# Mutating a minibinder against the copper chaperone PCu(A)C

This site asks a binder to cover a methionine-rich stretch of β-strands while also accommodating the histidines, serines, tyrosines and exposed loop backbone among and around them. Burying the greasy parts can pay, but burying a polar group without a partner costs energy.

The target is the copper chaperone PCu(A)C from a Gammaproteobacteria bacterium, and the binder is a 78-residue design with three helices. All structures and binding outcomes here are computed, with no experimental measurement behind them.

Target sequence: MKFKTGRAHFSVSIISLILINACSETQNYMPFEVEAAYATKPLIGINSVAAYMVLKNQTNQTLTIDEISCDNFLADFHESKIDNHSMMVMKKLDKVVIKPNSEVNFQPSGKHIMIMSENFPNNLEVINCQLSVGKEKKYPLVFIIK

Starting binder: DDEDEKKIRKIFFKIMIILLSIVYPLLISGKDDDEELQEEFLQIMDQIMFAYENPDDNPEFYKLFELFLKVVEKLVKQ

Backbone model:
Amino acid sequence: MKFKTGRAHFSVSIISLILINACSETQNYMPFEVEAAYATKPLIGINSVAAYMVLKNQTNQTLTIDEISCDNFLADFHESKIDNHSMMVMKKLDKVVIKPNSEVNFQPSGKHIMIMSENFPNNLEVINCQLSVGKEKKYPLVFIIK
Amino acid sequence: DDEDEKKIRKIFFKIMIILLSIVYPLLISGKDDDEELQEEFLQIMDQIMFAYENPDDNPEFYKLFELFLKVVEKLVKQ
């Protein structure tokens, strides 16, 4: 009995250490940092919100963000700008490119995310999304409703 | 009738885009020091621009215009 109990206790301790390390390593492998990610509050009868953040490329390589996808919602990258006739225009972006050790600011009147739904929940507090890098790797992203 | 309503909505949005385009340079020039109010204006602008491109998906888009006018009123009162 004492020997059996000692083995079980020791084995559980080893498994716990392995699981802790695996979680830490997954978190450490993200090639970018996300700062101040938020989205505007949904308005009744309006099927979109705008979302903003800062993406920092922590690598020595150019990062190409090919897609954003959000749980239960459609999402796309967009950019607002002034055209050659002094008119505000908005266009969809197919991708976002971040130079080595640089950042891209998604900010009002600039680059941003449009998140779309036919019906936003009344008590929506967060929007869970993923960024696709190089079309193969997906990384989690959370926008907080402000 | 349906087509007439859609045409009226597009004209209304076009007027709003013209107004936004007039206000935007004044806002950027830094005449107002209220950064929070400026950011609110720019957020509304992004949503109005998107609703212009998607008028059929935003049946109550006039609420965005009401919000725009409210923010413009605050900017004028400064």

Binder helix 2 supplies most of the interface, lying across the target's strands. Helix 1 meets target I82, M87 and M88, while helix 3 and the loop before it meet the target loop from L43 to N47. Each mutant is compared with the parent, meaning the best design so far.

## F50Y/N58S

Relative to the parent, F50Y/N58S is predicted to bind worse. Binder Y50 keeps the phenylalanine's neighbors, target S48, H78, M90, M114 and M116, but brings a hydroxyl into a methionine-rich site. In the binder's loop, S58 lacks the asparagine's hydrogen bond to the target N47 backbone, although D57 makes a backbone bond there. Either mutation could be responsible.

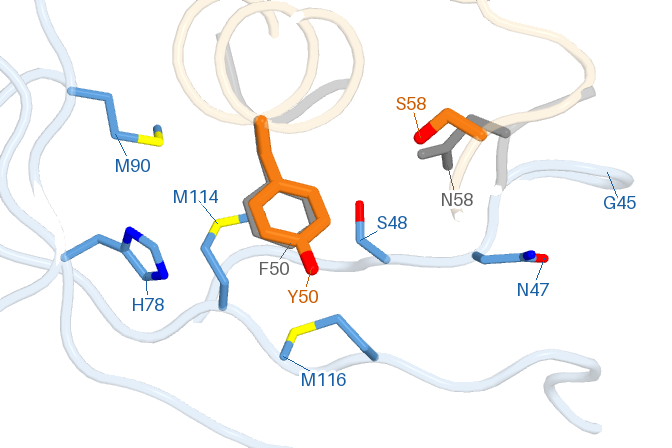
F50Y/N58S near target N47, H78, M90, M114 and M116, with old side chains in gray, new ones in orange and target residues in blue. Throughout, dashed lines are the polar contacts of just the one model drawn; the text goes by what most predictions agree on, which may be fewer bonds.

## E39Y/N58I

In the models, E39Y/N58I seems to strongly disfavor complex formation, and no reliable bound structure emerges. In the parent, binder E39 hydrogen-bonds to target Y38, and binder N58 to the target N47 backbone. Tyrosine adds considerable bulk and isoleucine has no side-chain donor, but their effects cannot be separated.

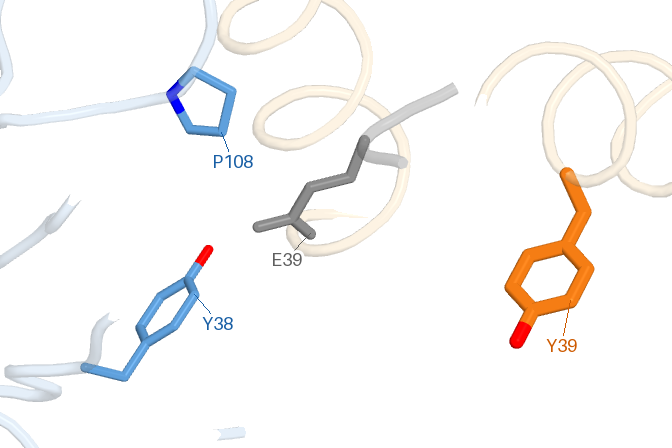
E39Y near target Y38 and P108, with the mutant laid onto the earlier design's pose.

## Q47N

The predicted effect of Q47N is weaker binding. Glutamine at this helix 2 position hydrogen-bonds to target T40, whereas asparagine, one methylene shorter, bonds to target S48. The shorter amide may simply fit less well, so finding a hydrogen-bond partner does not guarantee an equal trade.

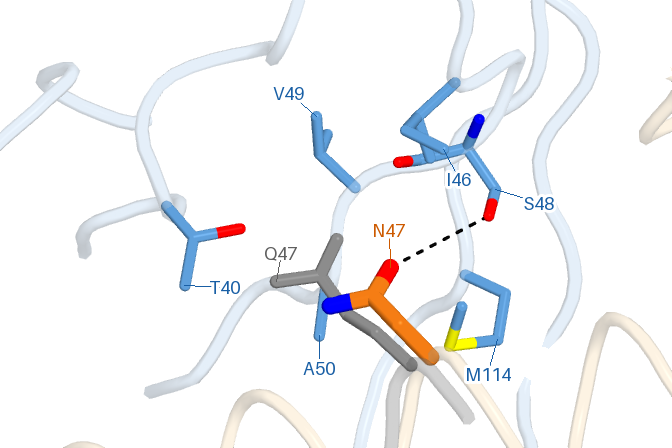
Q47N with target T40, S48 and nearby residues.

## D46T/M49F

In the D46T/M49F mutant, predicted binding is far weaker than in the parent, and the complex cannot be modelled with confidence. Binder D46 normally hydrogen-bonds to target Y52, S80 and the S109 backbone while resting against P108 and H112. Threonine is unlikely to reproduce that network. Phenylalanine may also be too bulky where binder M49 lies on target M88, V89 and M90.

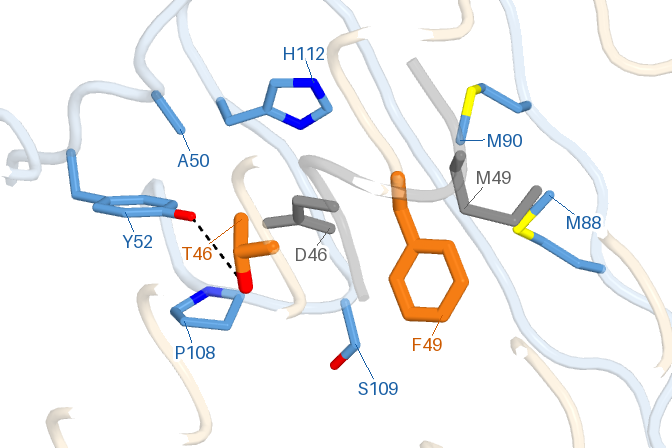
D46T/M49F among target Y52, M88, M90, S109 and H112.

## Q47I/M49I

Q47I/M49I is expected to bind about as well as the parent. Binder I47 replaces the hydrogen bond to target T40 with nonpolar contact, and I49 covers the same target M88, V89 and M90 as methionine did. Unless opposing effects cancel, both positions accept a branched aliphatic side chain. The parent is kept.

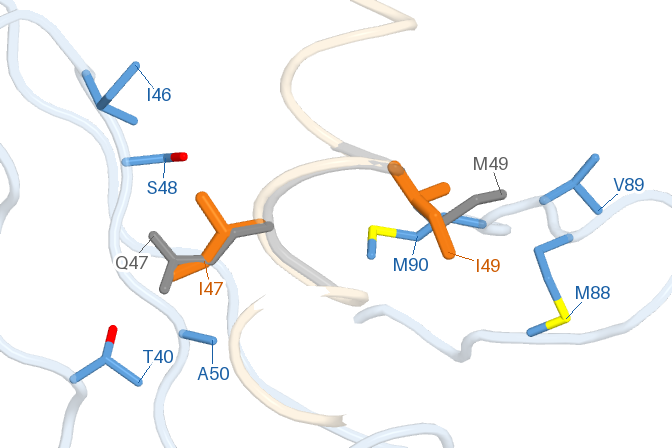
Q47I/M49I beside target T40, M88, V89 and M90.

## E60T

As modelled, E60T seems to disfavor complex formation. On helix 3, binder E60 lies against target G45. Threonine keeps that contact and adds target I46, but binder D57 loses its backbone hydrogen bond to target N47. The mutation may disturb how the neighboring binder loop sits.

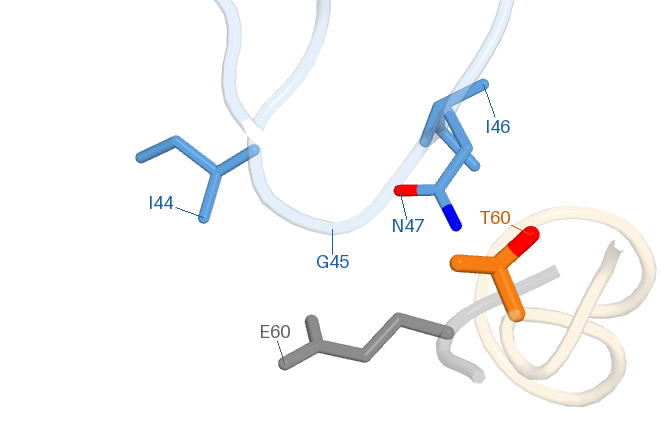
E60T against the target loop from I44 to N47.

## P55E

The computed effect of P55E is stronger binding, and this mutant becomes the parent. Neither side chain at this binder loop position makes lasting contact with the target. Elsewhere, binder Q47 gains contact with target L43, and binder A51 and D56 with target I46, while some contacts around target M88, P108 and S109 lapse. Removing proline's backbone constraint may let the loop settle differently, though the contacts give no clear explanation.

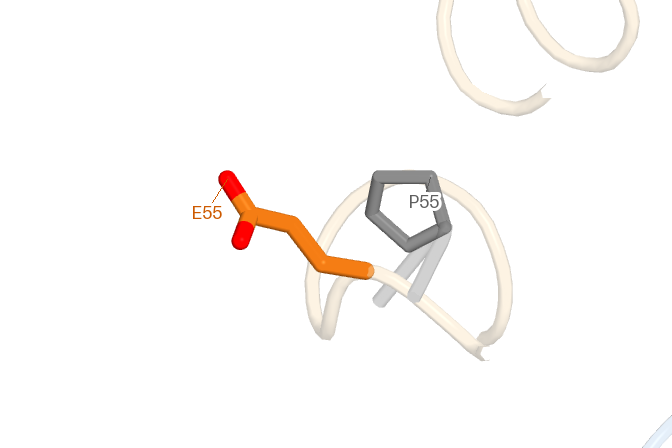
P55E, with no target residue close enough to be drawn.

## E53F/N54F

In the E53F/N54F mutant, the modelled association is stronger than in the parent, so both mutations are carried forward. The original polar residues at the end of helix 2 have no stable target partners. Now binder F53 rests on target V89, and F54 reaches target H78, M90, K91 and K92.

Aromatic rings suit this surface, since even lysine offers a nonpolar stem. The gain plausibly comes from covering more of the strands, although the contacts to target L43 and I46 that arrived with P55E disappear.

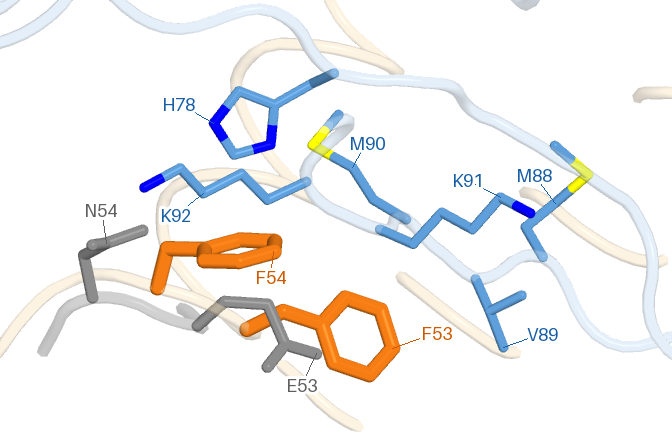
E53F/N54F over target H78, V89, M90, K91 and K92.

## E60L

Relative to the new parent, E60L is predicted to bind much worse. Leucine still touches target G45, but binder N58 loses the hydrogen bond it now makes to that glycine's backbone. As with threonine, replacing the glutamate coincides with a lost bond from the adjacent binder loop, suggesting that E60 helps position it.

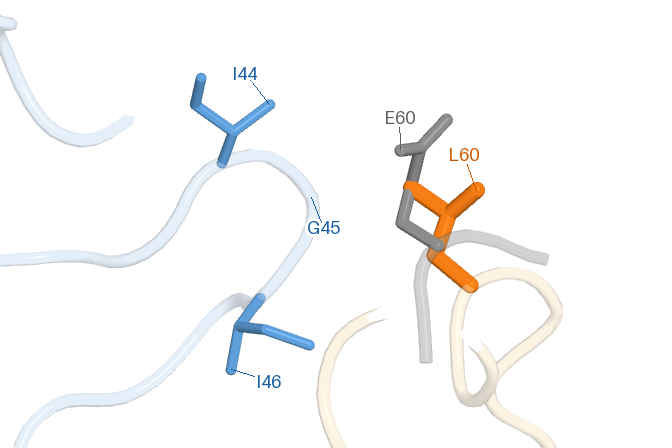
E60L beside target I44, G45 and I46.

## E39D/F54L

E39D/F54L is expected to strongly disfavor complex formation. The shorter binder D39 loses the hydrogen bond to target Y38 and only grazes P108. Binder L54 retains target H78 and M90 but no longer reaches K91 or K92. Both side chains have lost reach, and this mutant alone cannot show which loss matters more.

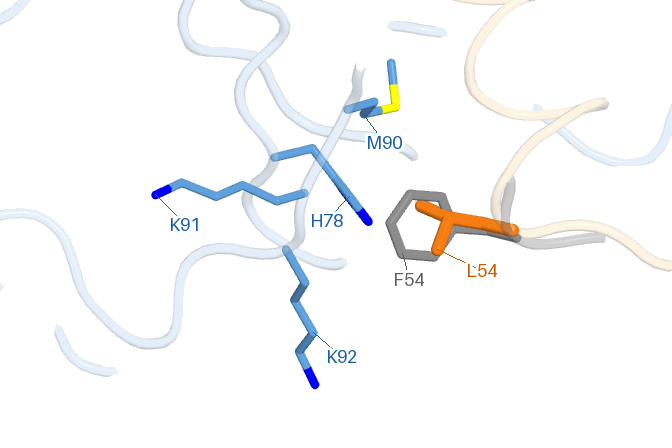
F54L with target H78, M90, K91 and K92.

## D46E/L64V

The predicted effect of D46E/L64V is far weaker binding, with no dependable model of the complex. Glutamate keeps the charge of binder D46, but its extra methylene could push the carboxylate out of register with target Y52, S80 and S109. On helix 3, valine shortens the leucine that covers target I46, which may also contribute.

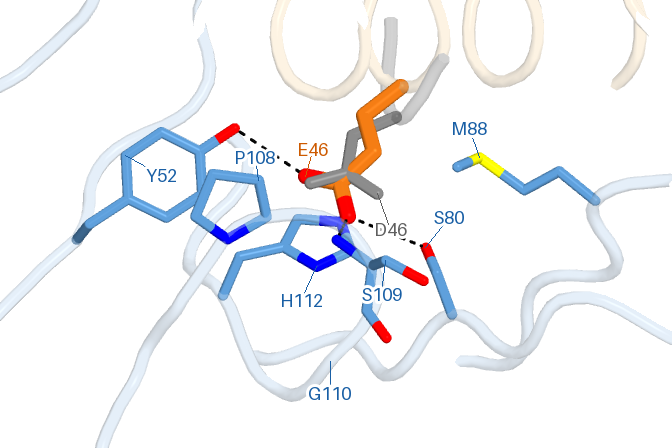
D46E among target Y52, S80, S109 and H112.

## E39A

In the E39A mutant, predicted binding is about as strong as in the parent, which stays in place. Alanine gives up the hydrogen bond to target Y38 and scarcely meets P108. That bond therefore looks dispensable here. The earlier losses with E39Y and E39D more likely reflect their companion mutations, or costs specific to tyrosine and aspartate.

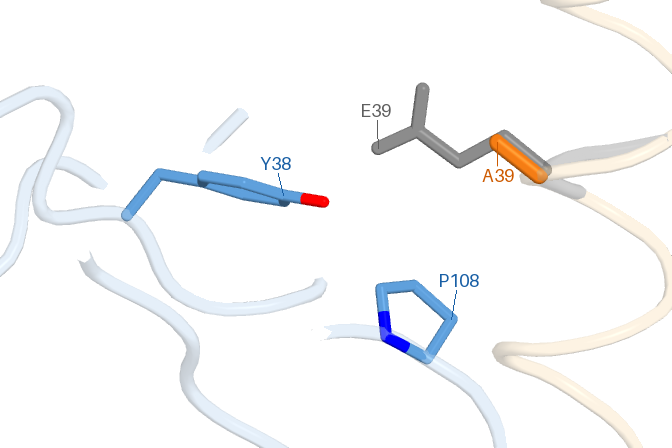
E39A near target Y38 and P108.

## F50V/F53W

F50V/F53W is predicted to bind far worse than the parent, and its placement on the target is uncertain. Valine is likely too small to fill the space binder F50 occupies among target H78, M90, M114 and M116. Tryptophan also enlarges the binder ring that sits on target V89, so a cavity, crowding or both could be involved.

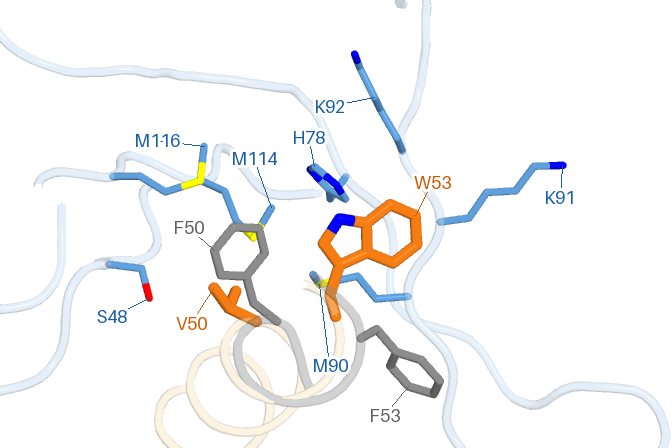
F50V/F53W near target H78, M90, K91, K92, M114 and M116.

## F54L/L67M

As modelled, F54L/L67M seems to disfavor complex formation. Binder L54 loses the phenylalanine's contacts and just brushes target M116, while binder F53 shifts from target V89 to H78 and M90. On helix 3, M67 makes fuller contact with target L43 than leucine did. Both mutants containing F54L lose ground, which suggests that the ring matters, although neither isolates it.

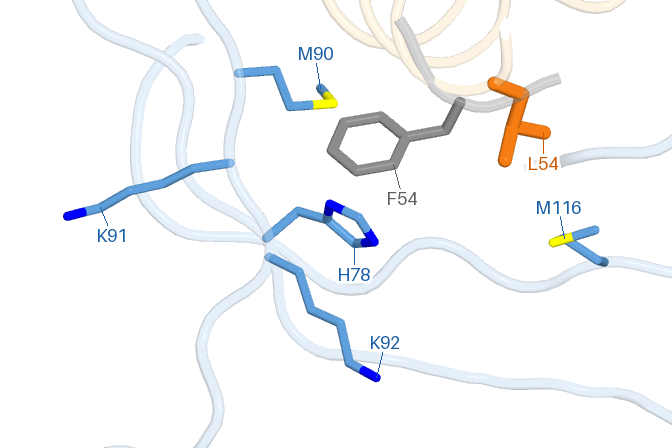
F54L near target H78, M90, K91, K92 and M116.

## Q43E/M49L

The expected effect of Q43E/M49L is stronger binding, making this the new parent. Binder E43 keeps the glutamine's hydrogen bond to target Y38 and its contacts with T40, Y52 and P108. It adds a salt bridge to target K146, which binder E39 now pairs with too.

Binder L49 still covers target M88, V89 and M90, giving up S80, and binder L20 gains contact with target M88. Adding charge without changing shape is an attractive explanation, but leucine may share the credit.

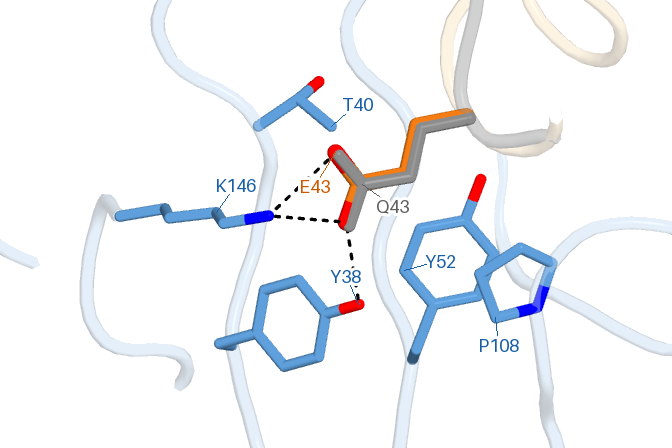
Q43E with target Y38, T40, Y52, P108 and K146.

## D1M/I18E

In the D1M/I18E mutant, the interaction is expected to be weaker than in the parent. Binder residue 1 stays clear of the target either way. On helix 1, E18 contacts target M87 more than isoleucine did, but a carboxylate is a poor match for methionine. Binder L20 also loses target M88, and binder N58 loses its bond to the target G45 backbone.

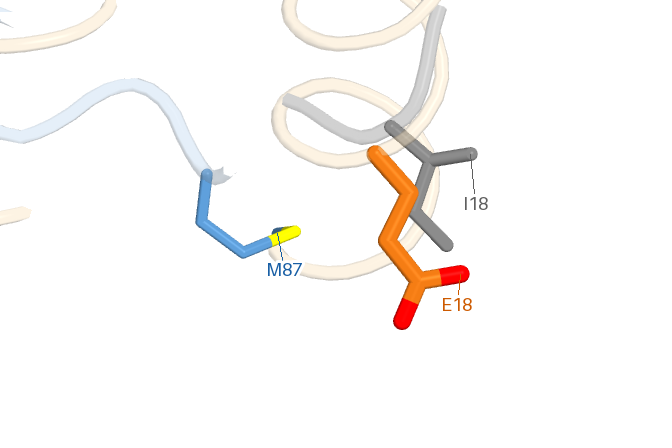
I18E beside target M87.

## L67Q

L67Q is predicted to bind worse than the parent. Binder Q67 lies against target L43, which leucine only skims, while binder L20 loses target M88. As with M67, more contact at this position comes with no overall gain. Leucine may help the binder's own helices pack, though the interface contacts do not settle that.

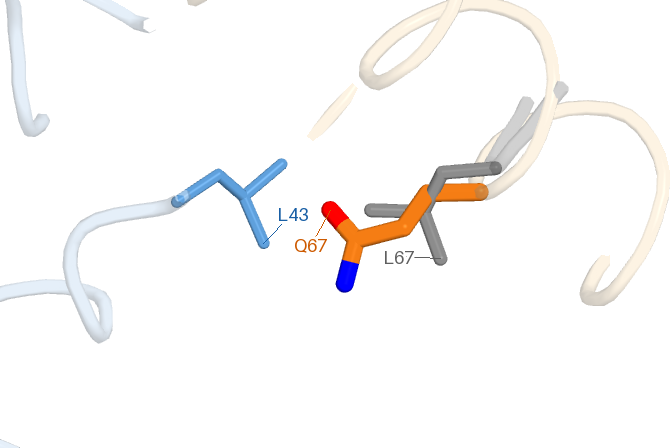
L67Q beside target L43.

## N58D/Q78N

In the models, N58D/Q78N seems to strongly disfavor complex formation. Binder D58 loses the hydrogen bond to the target G45 backbone and makes only glancing contact with G45, I46 and N47. Binder residue 78 has no steady partner before or after, making N58D the likelier cause. Asparagine can donate a hydrogen bond to a backbone carbonyl, whereas charged aspartate cannot.

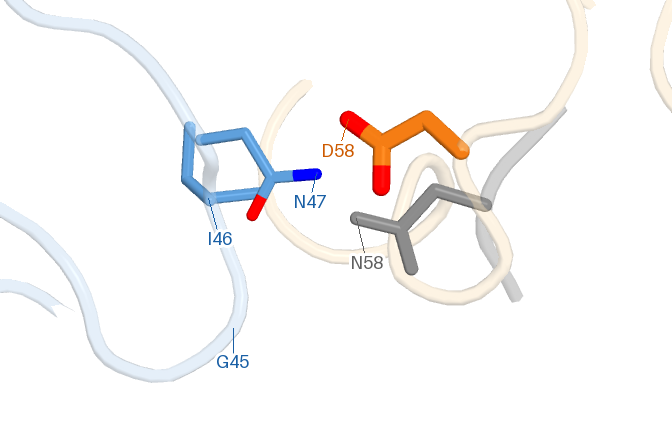
N58D near target G45, I46 and N47.

## What this target wants from a binder

The best design carries Q43E/M49L/E53F/N54F/P55E. It is predicted to bind far better than the starting design, with a confidently modelled interface.

Final binder: DDEDEKKIRKIFFKIMIILLSIVYPLLISGKDDDEELQEEFLEIMDQILFAYFFEDDNPEFYKLFELFLKVVEKLVKQ

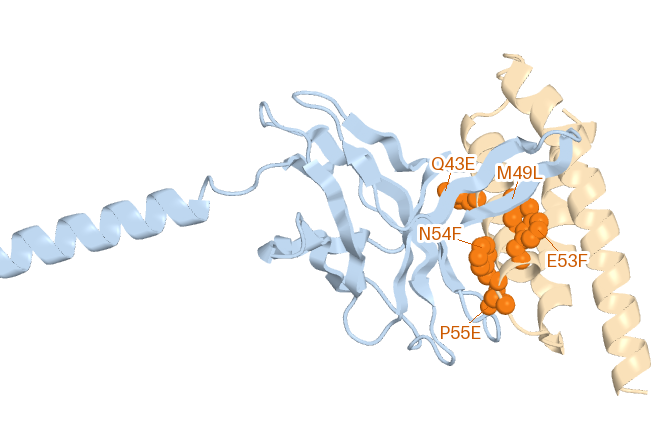
The whole final complex, with the target in pale blue, the binder in pale orange and side chains that differ from the start as orange spheres.

The predictions favor a helix 2 that combines precise polar contacts with broad nonpolar cover. On the polar side, that means binder D46 bonding to target Y52, S80 and S109, and binder E43 pairing with target Y38 and K146. The nonpolar cover comes from an aliphatic residue at binder position 49 over target M88 to M90, F50 among the target methionines, and F53 and F54 extending across target V89 to K92. Most of this evidence comes from paired mutations, so individual contributions remain uncertain.

Around that helix, the models favor glutamate over proline at binder position 55, a hydrogen-bond donor in N58, and glutamate at 60 beside target G45. They also favor keeping binder L64 and L67 near target I46 and L43, while binder L20, S21 and Y24 sit around target M88. Binder positions 39 and 47 look more forgiving, having accepted alanine and isoleucine respectively in earlier parents.

The predictions argue against altering the reach of binder D46, shrinking F50 or F54, adding a hydroxyl to F50, shortening Q47 to asparagine, or placing a charge against target M87. They also favor leaving binder N58 and E60 alone, since every mutant that changes either is predicted to bind less well.